Biochemist: The target is DrrA, a bacterial ATP-binding protein involved in daunorubicin and doxorubicin resistance: MKVNDVVAFFGELHGIKPSDIRKRTTFWLERFDLLEWSNRKVEELSRGMQQKLQFIITIFHEPDLIILDEPFTGLDPVNAQLVKDIIMEEHKRGATIIFSTHLMEQVEKLCDRICLINKGQAILEGKIQDIKQKFGKNHLIVSYTGDSDFLSDSSIQAYNDYGNYVEILLAKEANPQALLKKIVKQAEVYKFELVEPSMHEIFIETVQSLGGDKNE

The starting design is a 65-residue minibinder: MSEFVKNVMILLEIVIKHHPKEKIRELARRVLEALKKYGPDKFSGYISAYHDKDGDKYKVSFDAS

Predicted structure:
């Protein structure tokens, strides 16, 4: 079955006029860089191109509720950005969008509400801003080269070392300025930023507070 | 049941309870019913639902390919 015939079939299934089908088909195929493939059979498309076609069919008729399973997985950065842009456009149009992802950066950039699921249970749910406000600006992002002995400091409750930077949870009543002075004595610092915790860190803390295994 | 279907069902329950728009809550119920009826193995990928204005009906569209 040809690419344009598949798109037209679903357009007709949802009651869209033939003239509108042709216009929308051209728009979406061009948007996803598939217009030159419109007369090719679907089985001739790559896996990634078939994923794009599935996305088009899902949104073609302007639905009110859209549910996407890992819509960014397997995409190169250009196509991942395109999918992000289209999700934002569909939301602006008025659609309610639910998507799953294991990529916390996508959650923070695209979502206003999240649900973190662990072992088949919702362990955290709500607006991202409300969740982050509960923690306040108690995390530091430090990019440095040199001695890492400062990570043993008593003002640090916990930390995650990502190689090129470290995310630090400050102990209660810790003074970030005093820690900075200590760090610069033993390392070359090129970023020191007091922030709210990332959604990644919030997820880790939430799982650990429920009996998760950090020390294993 | 597939991890996708399990997770989506959890999210749909949240939408049913909390979404401010009744239209969206009803669409979520219809999707949840379809997932329960046809089983988890028929659903992978993308789901859409809409209110058909001409018939005042709610429709759910599945891509099970």
């Amino acid at each position: 079955m040809k690419v344009n015939d598949v798109v037209a079939f679903f357009g007709e299934l949802h009651g869209i006029k033939p003239s509108d089908i042709r216009k929308r088909t051209t728009f979406w195929l061009e948007r996803f860089d598939l217009l030159e493939w419109s007369n090719r059979k679907v089985e001739e498309l790559s896996r990634g191109m078939q994923q794009k076609l599935q996305f088009i069919i899902t949104i073609f008729h302007e639905p009110d509720l859209i549910i996407l399973d890992e819509p960014f997985t397997g995409l190169d950065p250009v196509n991942a950005q395109l999918v992000k842009d289209i999700i934002m456009e569909e939301h602006k149009r008025g659609a309610t969008i639910i998507f799953s992802t294991h990529l916390m950066e996508q959650v923070e950039k695209l979502c206003d509400r999240i649900c973190l699921i662990n072992k088949g249970q919702a362990i955290l749910e709500g607006k991202i801003q409300d969740i982050k406000q509960k923690f306040g600006k108690n995390h530091l992002i430090v990019s440095y080269t040199g001695d890492s002995d400062f990570l043993s400091d008593s003002s640090i409750q916990a930390y995650n070392d990502y190689g090129n930077y470290v995310e630090i949870l400050l102990a209660k009543e810790a003074n970030p300025q005093a820690l900075l002075k200590k760090i610069v004595k033993q390392a070359e610092v090129y970023k020191f930023e007091l922030v709210e915790p990332s959604m990644h860190e919030i997820f880790i803390e939430t799982v650990q507070s429920l009996g998760g295994d950090k020390n294993e | 049941m597939s991890e996708f279907v399990k997770n989506v069902m959890i999210l749909l329950e949240i939408v049913i309870k909390h979404h401010p728009k009744e239209k969206i809550r009803e669409l979520a119920r219809r999707v949840l019913e379809a997932l329960k009826k046809y089983g988890p193995d028929k659903f992978s990928g993308y789901i859409s639902a809409y209110h058909d204005k001409d018939g005042d009906k709610y429709k759910v569209s599945f891509d099970a390919s």

How does it sit?

Structural biologist: Its first strand pairs with the target's strand from Asp64 to Asp69. Its first helix covers target Ile67, Ile98, Cys115 and Ile117, while its second lies against target Asp64 and Leu65. These structures are computed rather than measured, and every effect on binding is a judgment drawn from the modelled interface. Each mutant is compared with the reference, the best design so far.

Biochemist: What happens when the binder gets I10S and H51N?

Structural biologist: Ile10 packs against target Ile117 and Gly120, and His51 makes a backbone hydrogen bond to target Asp64. The mutant is a poorer predicted binder, with no reliable pose. Serine probably covers that hydrophobic patch badly, though either edit could be responsible.

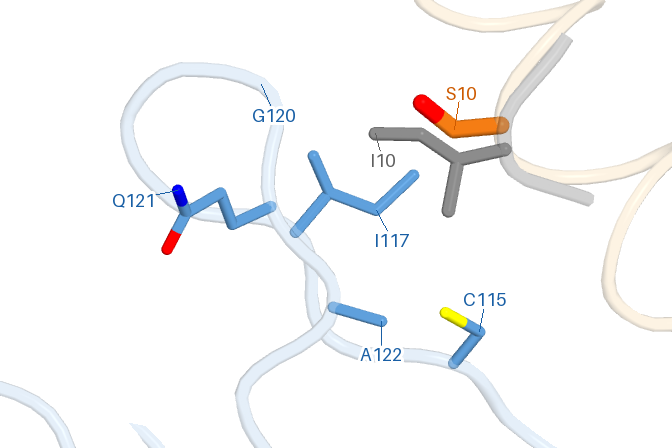
I10S near target Ile117 and Gly120, with the old side chain gray, the new one orange and target residues blue. Only one of the repeated predictions is pictured each time, with dashes for its possible hydrogen bonds; the text follows the consensus of the predictions, so the two can differ.

Biochemist: And Y46V with A49I?

Structural biologist: Both are on the pairing strand. Tyr46 rests against target Gln54, Phe55, Thr58 and Leu68, while Ala49 bonds backbone to backbone with target Asp64 and Leu65. This gives a poorer predicted binder that cannot be placed confidently. Valine may lose the ring's packing without adding hydrogen bonds, or isoleucine may crowd the strand.

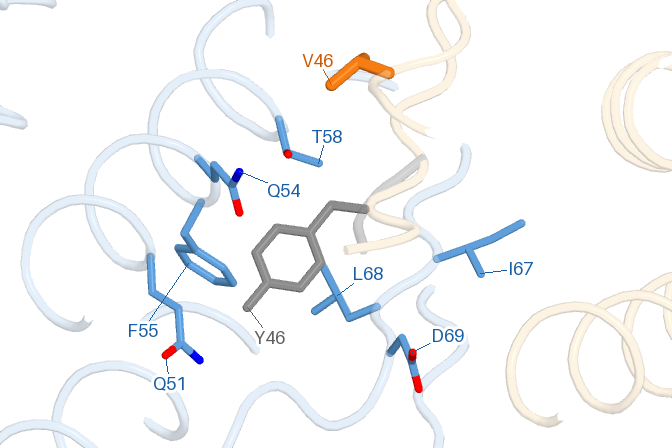
Y46V laid onto the reference pose, near target Gln54, Phe55, Thr58 and Leu68.

Biochemist: What about F4Y, V8A and L27S?

Structural biologist: These helical residues touch the target's strand: Phe4 at Asp69, Val8 at Ile67, and Leu27 at Asp64 and Leu65. The result is a poorer predicted binder of uncertain pose. Shrinking two hydrophobic side chains plausibly uncovers the strand.

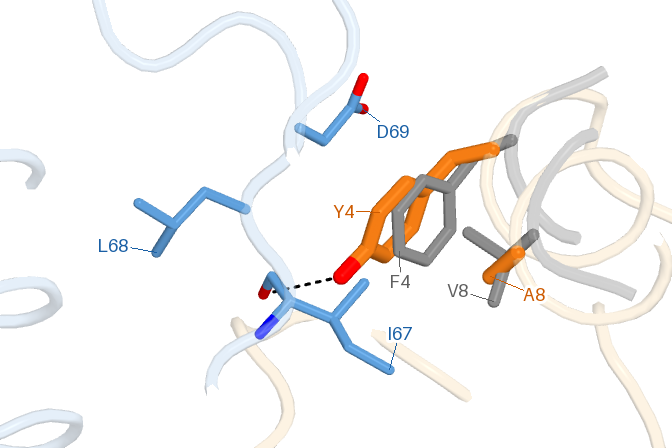
F4Y and V8A near target Ile67, Leu68 and Asp69.

Biochemist: How do L11A and S61T fare?

Structural biologist: Leu11 lies against target Ile98 and Cys115, and Ser61, on the binder's second strand, grazes target His14. This is a better predicted binder and becomes the reference. Ala11 keeps only the Ile98 contact, while Thr61 packs against His14. Threonine's extra methyl may help, or alanine may ease crowding.

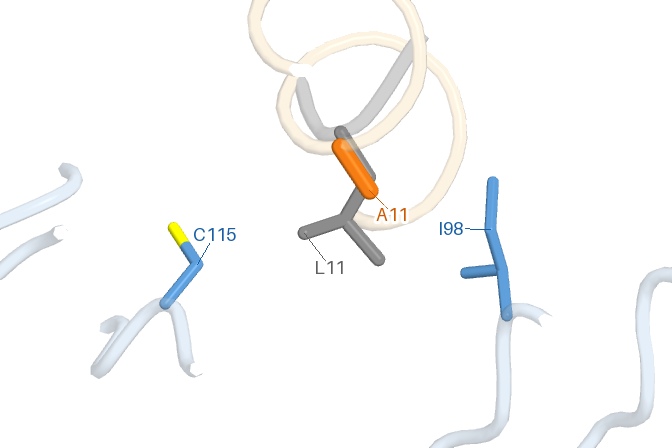
L11A beside target Ile98 and Cys115.

Biochemist: What does Y46R with A49V do?

Structural biologist: Tyr46 still sits by target Phe55 and Leu68, and Ala49 pairs with the target's strand. The mutant is a much poorer predicted binder, lacking a dependable pose. Arginine's charge may suit this partly hydrophobic site badly, but position 49 has also gained a branched side chain again.

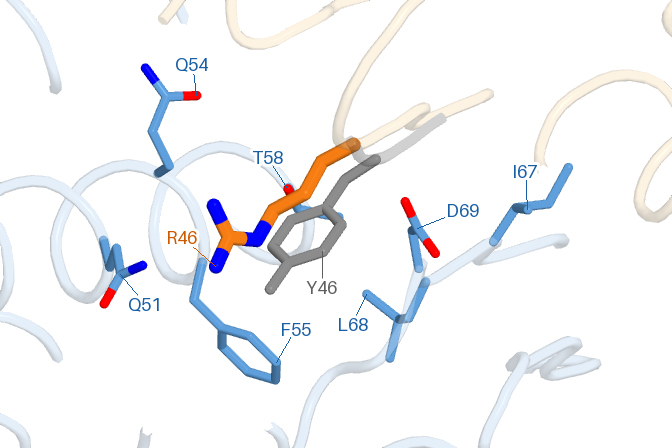
Y46R near target Gln54, Phe55, Thr58 and Leu68.

Biochemist: And G45N with H51Y?

Structural biologist: At opposite ends of the pairing strand, Gly45 bonds to target Asp69 and His51 to target Asp64, both through backbone. Predicted binding is about unchanged, so the reference stays. Both bonds survive, and Asn45 adds packing against Asp69. Backbone bonding presumably leaves some freedom of side chain.

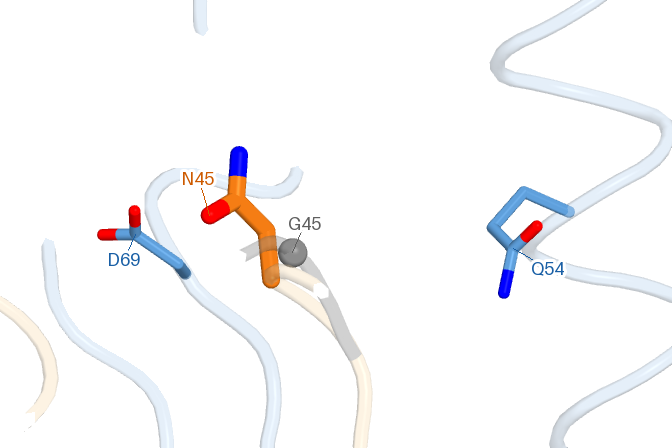
G45N near target Gln54 and Asp69.

Biochemist: Take F4M, I10M and H18F, along the first helix.

Structural biologist: Phe4 contacts target Ile67 and Asp69, Ile10 meets target Ile117, and His18 brushes target Arg113 and Glu125. Together the edits make a far poorer predicted binder, with no trustworthy pose. Flexible methionines may fit less snugly, and phenylalanine may be unwelcome beside charged residues.

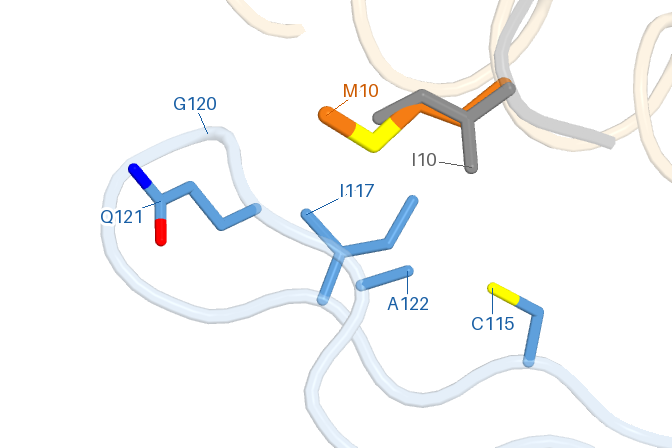
I10M near target Cys115, Ile117 and Gly120.

Biochemist: What comes of I10A and Y50L?

Structural biologist: Ile10 covers target Ile117. Tyr50 hydrogen-bonds to target His14 and packs against it, His61 and Pro63. This one is a much poorer predicted binder. Ala10 hardly reaches Ile117, and Leu50, lacking the ring and hydroxyl, loses His14. New bonds from binder Thr61 to target His14 and binder Asp63 to target Gln54 apparently cannot compensate.

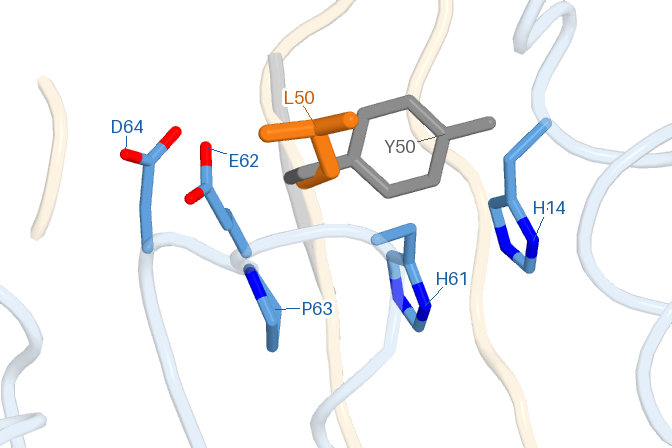
Y50L near target His14, His61 and Pro63.

Biochemist: And L27D with H51D?

Structural biologist: Both old residues meet target Asp64, and Leu27 also touches target Leu65. The pair yields a far poorer predicted binder whose placement is unresolved. The new carboxylates probably repel Asp64, and hydrophobic packing is likely lost too.

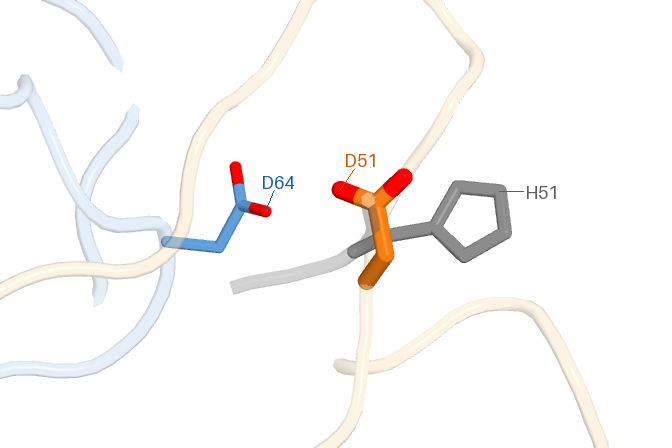
H51D laid onto the reference pose, beside target Asp64.

Biochemist: How about Y46N with A64R?

Structural biologist: Tyr46 fills the site by target Phe55 and Thr58, and binder Ala64 skims target Gln54. The mutant is a comparable predicted binder, and the reference stands. Asn46 hydrogen-bonds to target Thr58 and the Asp69 backbone, still packing against Thr58 and Leu68. Arg64 finds no lasting partner, and binder Gly45 loses its backbone pairing. Polar bonds may offset the missing ring.

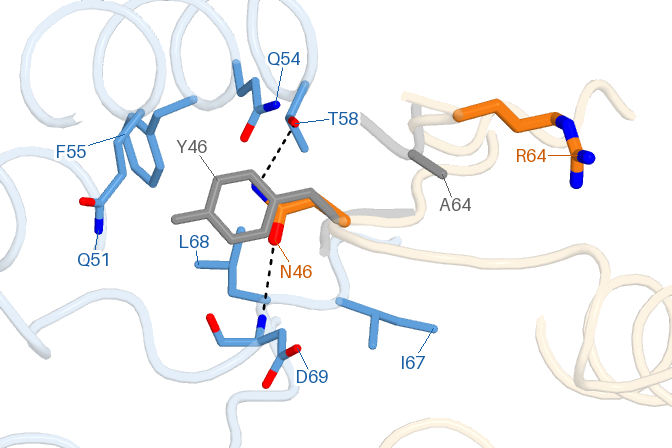
Y46N and A64R near target Gln54, Thr58, Leu68 and Asp69.

Biochemist: What about V8P and I10V?

Structural biologist: Val8 sits on target Ile67, and Ile10 on target Ile117. The outcome is a much poorer predicted binder, without a credible pose. Proline lacks the amide hydrogen a helix needs and probably distorts it, though the shorter Val10 may contribute.

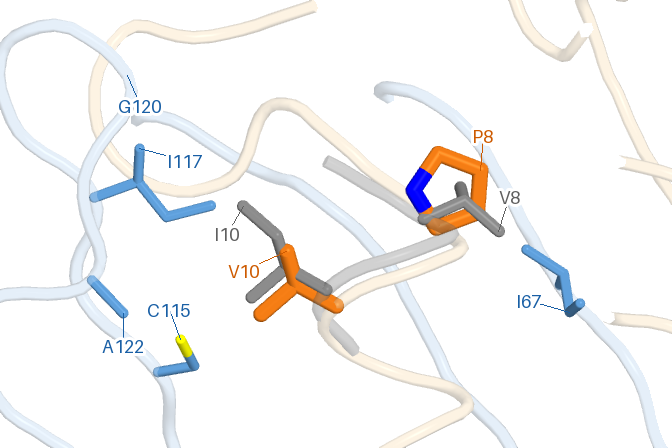
I10V and V8P near target Ile67 and Ile117.

Biochemist: Suppose Y46N comes with D63N.

Structural biologist: Tyr46 has its usual packing, and binder Asp63 lightly touches target Gln54, Ile57 and Thr58. Predicted binding stays level, so neither edit is kept. Asn46 bonds as before, while Asn63 packs against Ile57 and hydrogen-bonds to Thr58. These gains may merely balance the lost ring and Gly45 pairing.

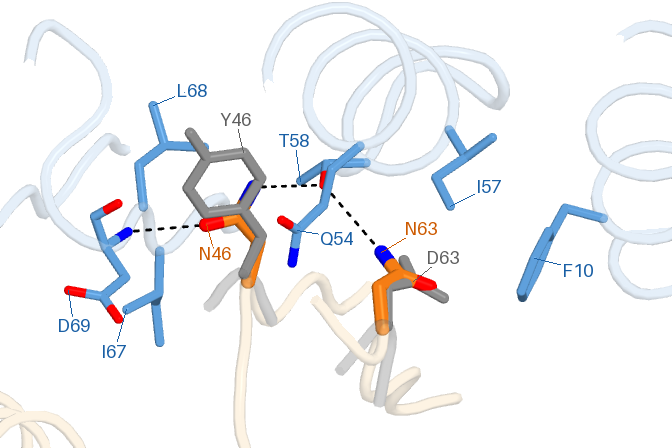
Y46N and D63N near target Ile57, Thr58 and Asp69.

Biochemist: And D63I, A64G and S65R?

Structural biologist: All three, at the binder's C-terminus, make only glancing contact with target Gln54, and binder Asp63 also with target Ile57 and Thr58. This mutant is a better predicted binder and the new reference. Ile63 packs against target Phe10, Gln54 and Ile57, Gly64 bonds through its backbone to Gln54, and Arg65 bonds to the backbone of target Asp69 and Glu70. His51 loses its bond to target Asp64. Hydrophobic packing and a positive charge near acidic residues could both help.

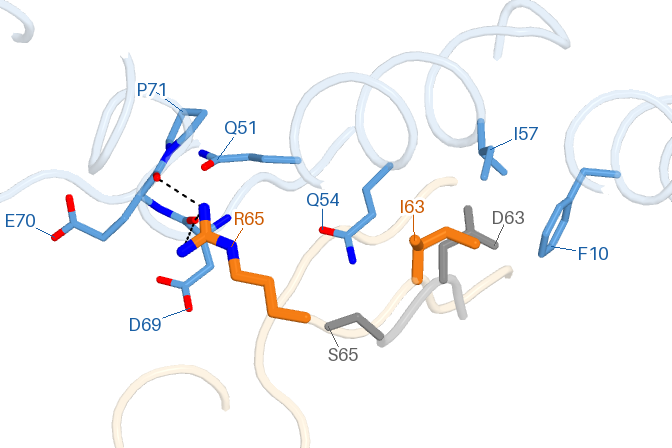
D63I and S65R near target Phe10, Ile57, Asp69 and Glu70.

Biochemist: What of A28Y with Y46I?

Structural biologist: Ala28, in the second helix, just reaches target Leu65, and Tyr46 lies against target Phe55 and its neighbors. We get a far poorer predicted binder with no convincing pose. Tyrosine may overcrowd position 28, while isoleucine offers neither a ring nor side-chain hydrogen bonds.

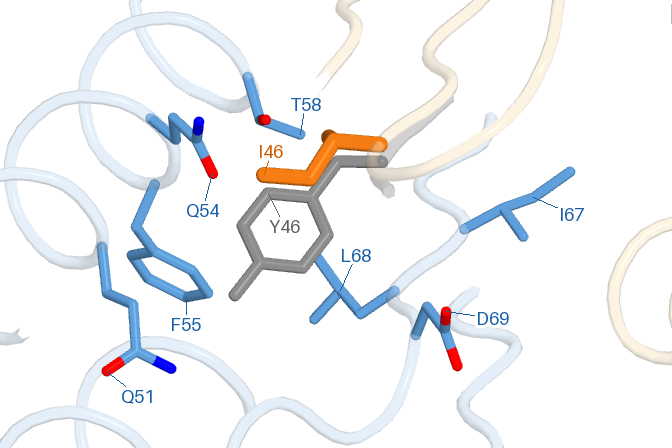
Y46I near target Phe55, Thr58 and Leu68.

Biochemist: And R30V with Y46N?

Structural biologist: Arg30, in the second helix, has no persistent target contact, while Tyr46 touches target Gln54, Phe55, Thr58 and Leu68. The mutant is a better predicted binder and takes over as reference. Asn46 again bonds to target Thr58 and the Asp69 backbone, His51 regains its bond, and Ile63 reaches Thr58. Val30 makes no steady contact. Since Y46N appeared in level mutants earlier, the gain may depend on the new C-terminus or an indirect effect of R30V.

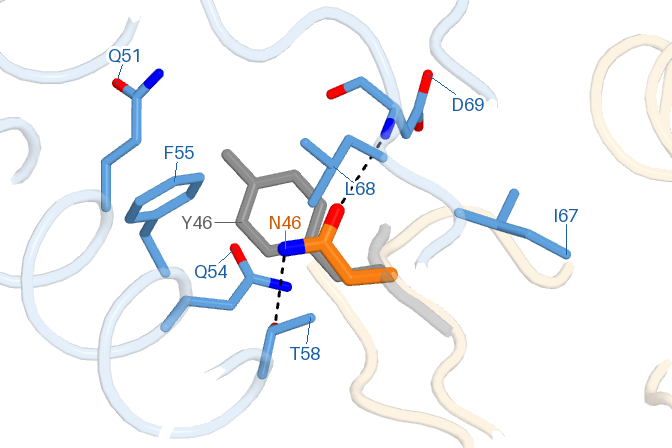
Y46N near target Thr58, Leu68 and Asp69.

Biochemist: How do L27I and Y50T turn out?

Structural biologist: Leu27 contacts target Asp64 and Leu65. Tyr50 bonds to target His14 and also packs against His61, Pro63 and Asp64. This is a poorer predicted binder. Ile27 keeps leucine's partners, but Thr50 only hydrogen-bonds to Asp64. The lost ring is the likelier cause, even though binder Thr61 now bonds to His14.

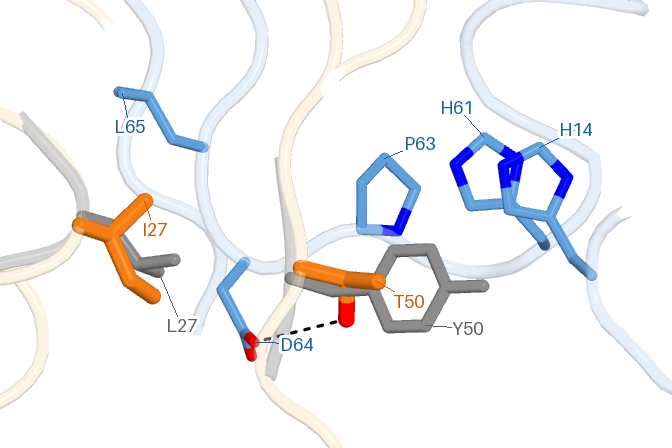
Y50T and L27I near target His14, Pro63, Asp64 and Leu65.

Biochemist: And N7I with S44P?

Structural biologist: Asn7 rests on target Ile117, and Ser44, in the loop before the pairing strand, grazes target Asp69. The mutant is a much poorer predicted binder. Ile7 still touches Ile117, but Pro44 has no stable contact and Gly45 loses its bond to Asp69. Proline may misalign the strand's start, though N7I cannot be cleared.

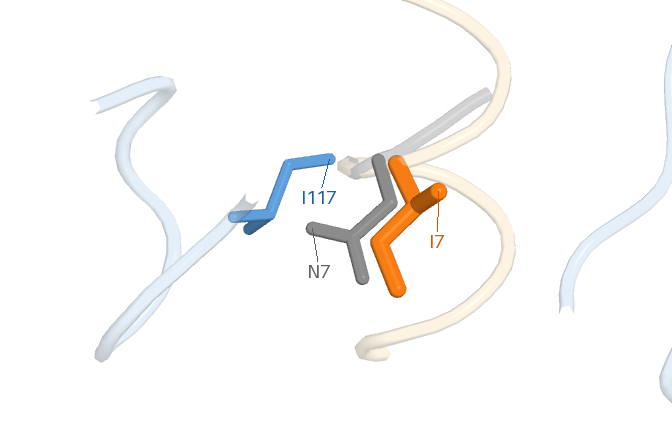
N7I beside target Ile117.

Biochemist: Which design is best overall?

Structural biologist: The one carrying L11A, R30V, Y46N, S61T, D63I, A64G and S65R, a far better predicted binder than the start, with a confidently modelled interface: MSEFVKNVMIALEIVIKHHPKEKIRELARVVLEALKKYGPDKFSGNISAYHDKDGDKYKVTFIGR

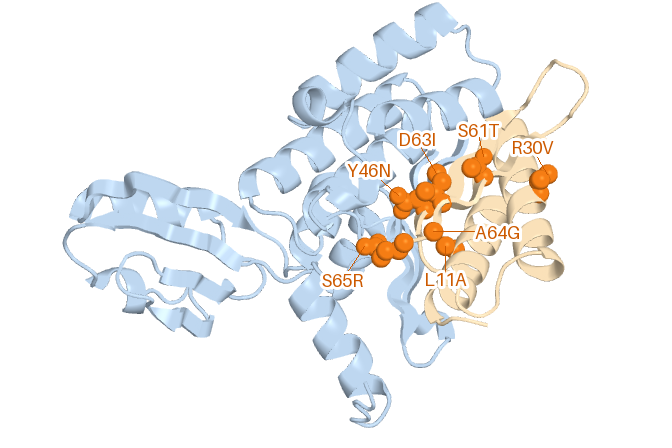
The final complex, with the target pale blue, the binder pale orange and side chains that differ from the start as orange spheres.

Biochemist: So what does this target want?

Structural biologist: Edits always came in groups, so single-position preferences are inferences. The predictions favor a binder strand, residues 45 to 51, paired with target Asp64 to Asp69. It does best with small Ala49, Tyr50 against target His14, and either tyrosine's packing or asparagine's hydrogen bonds at 46. On the helices, they favor hydrophobic Phe4, Val8, Ile10 and Leu27, with alanine sufficient at 11 and Lys23 forming a salt bridge to target Asp64. Toward the C-terminus, they favor Thr61 by target His14, hydrophobic Ile63 by target Ile57, Gly64 by target Gln54 and positive Arg65 by target Asp69.

They disfavor acidic side chains near target Asp64, proline at binder positions 8 or 44, smaller side chains at 10 or 50, branching at 49, and valine, isoleucine or arginine at 46.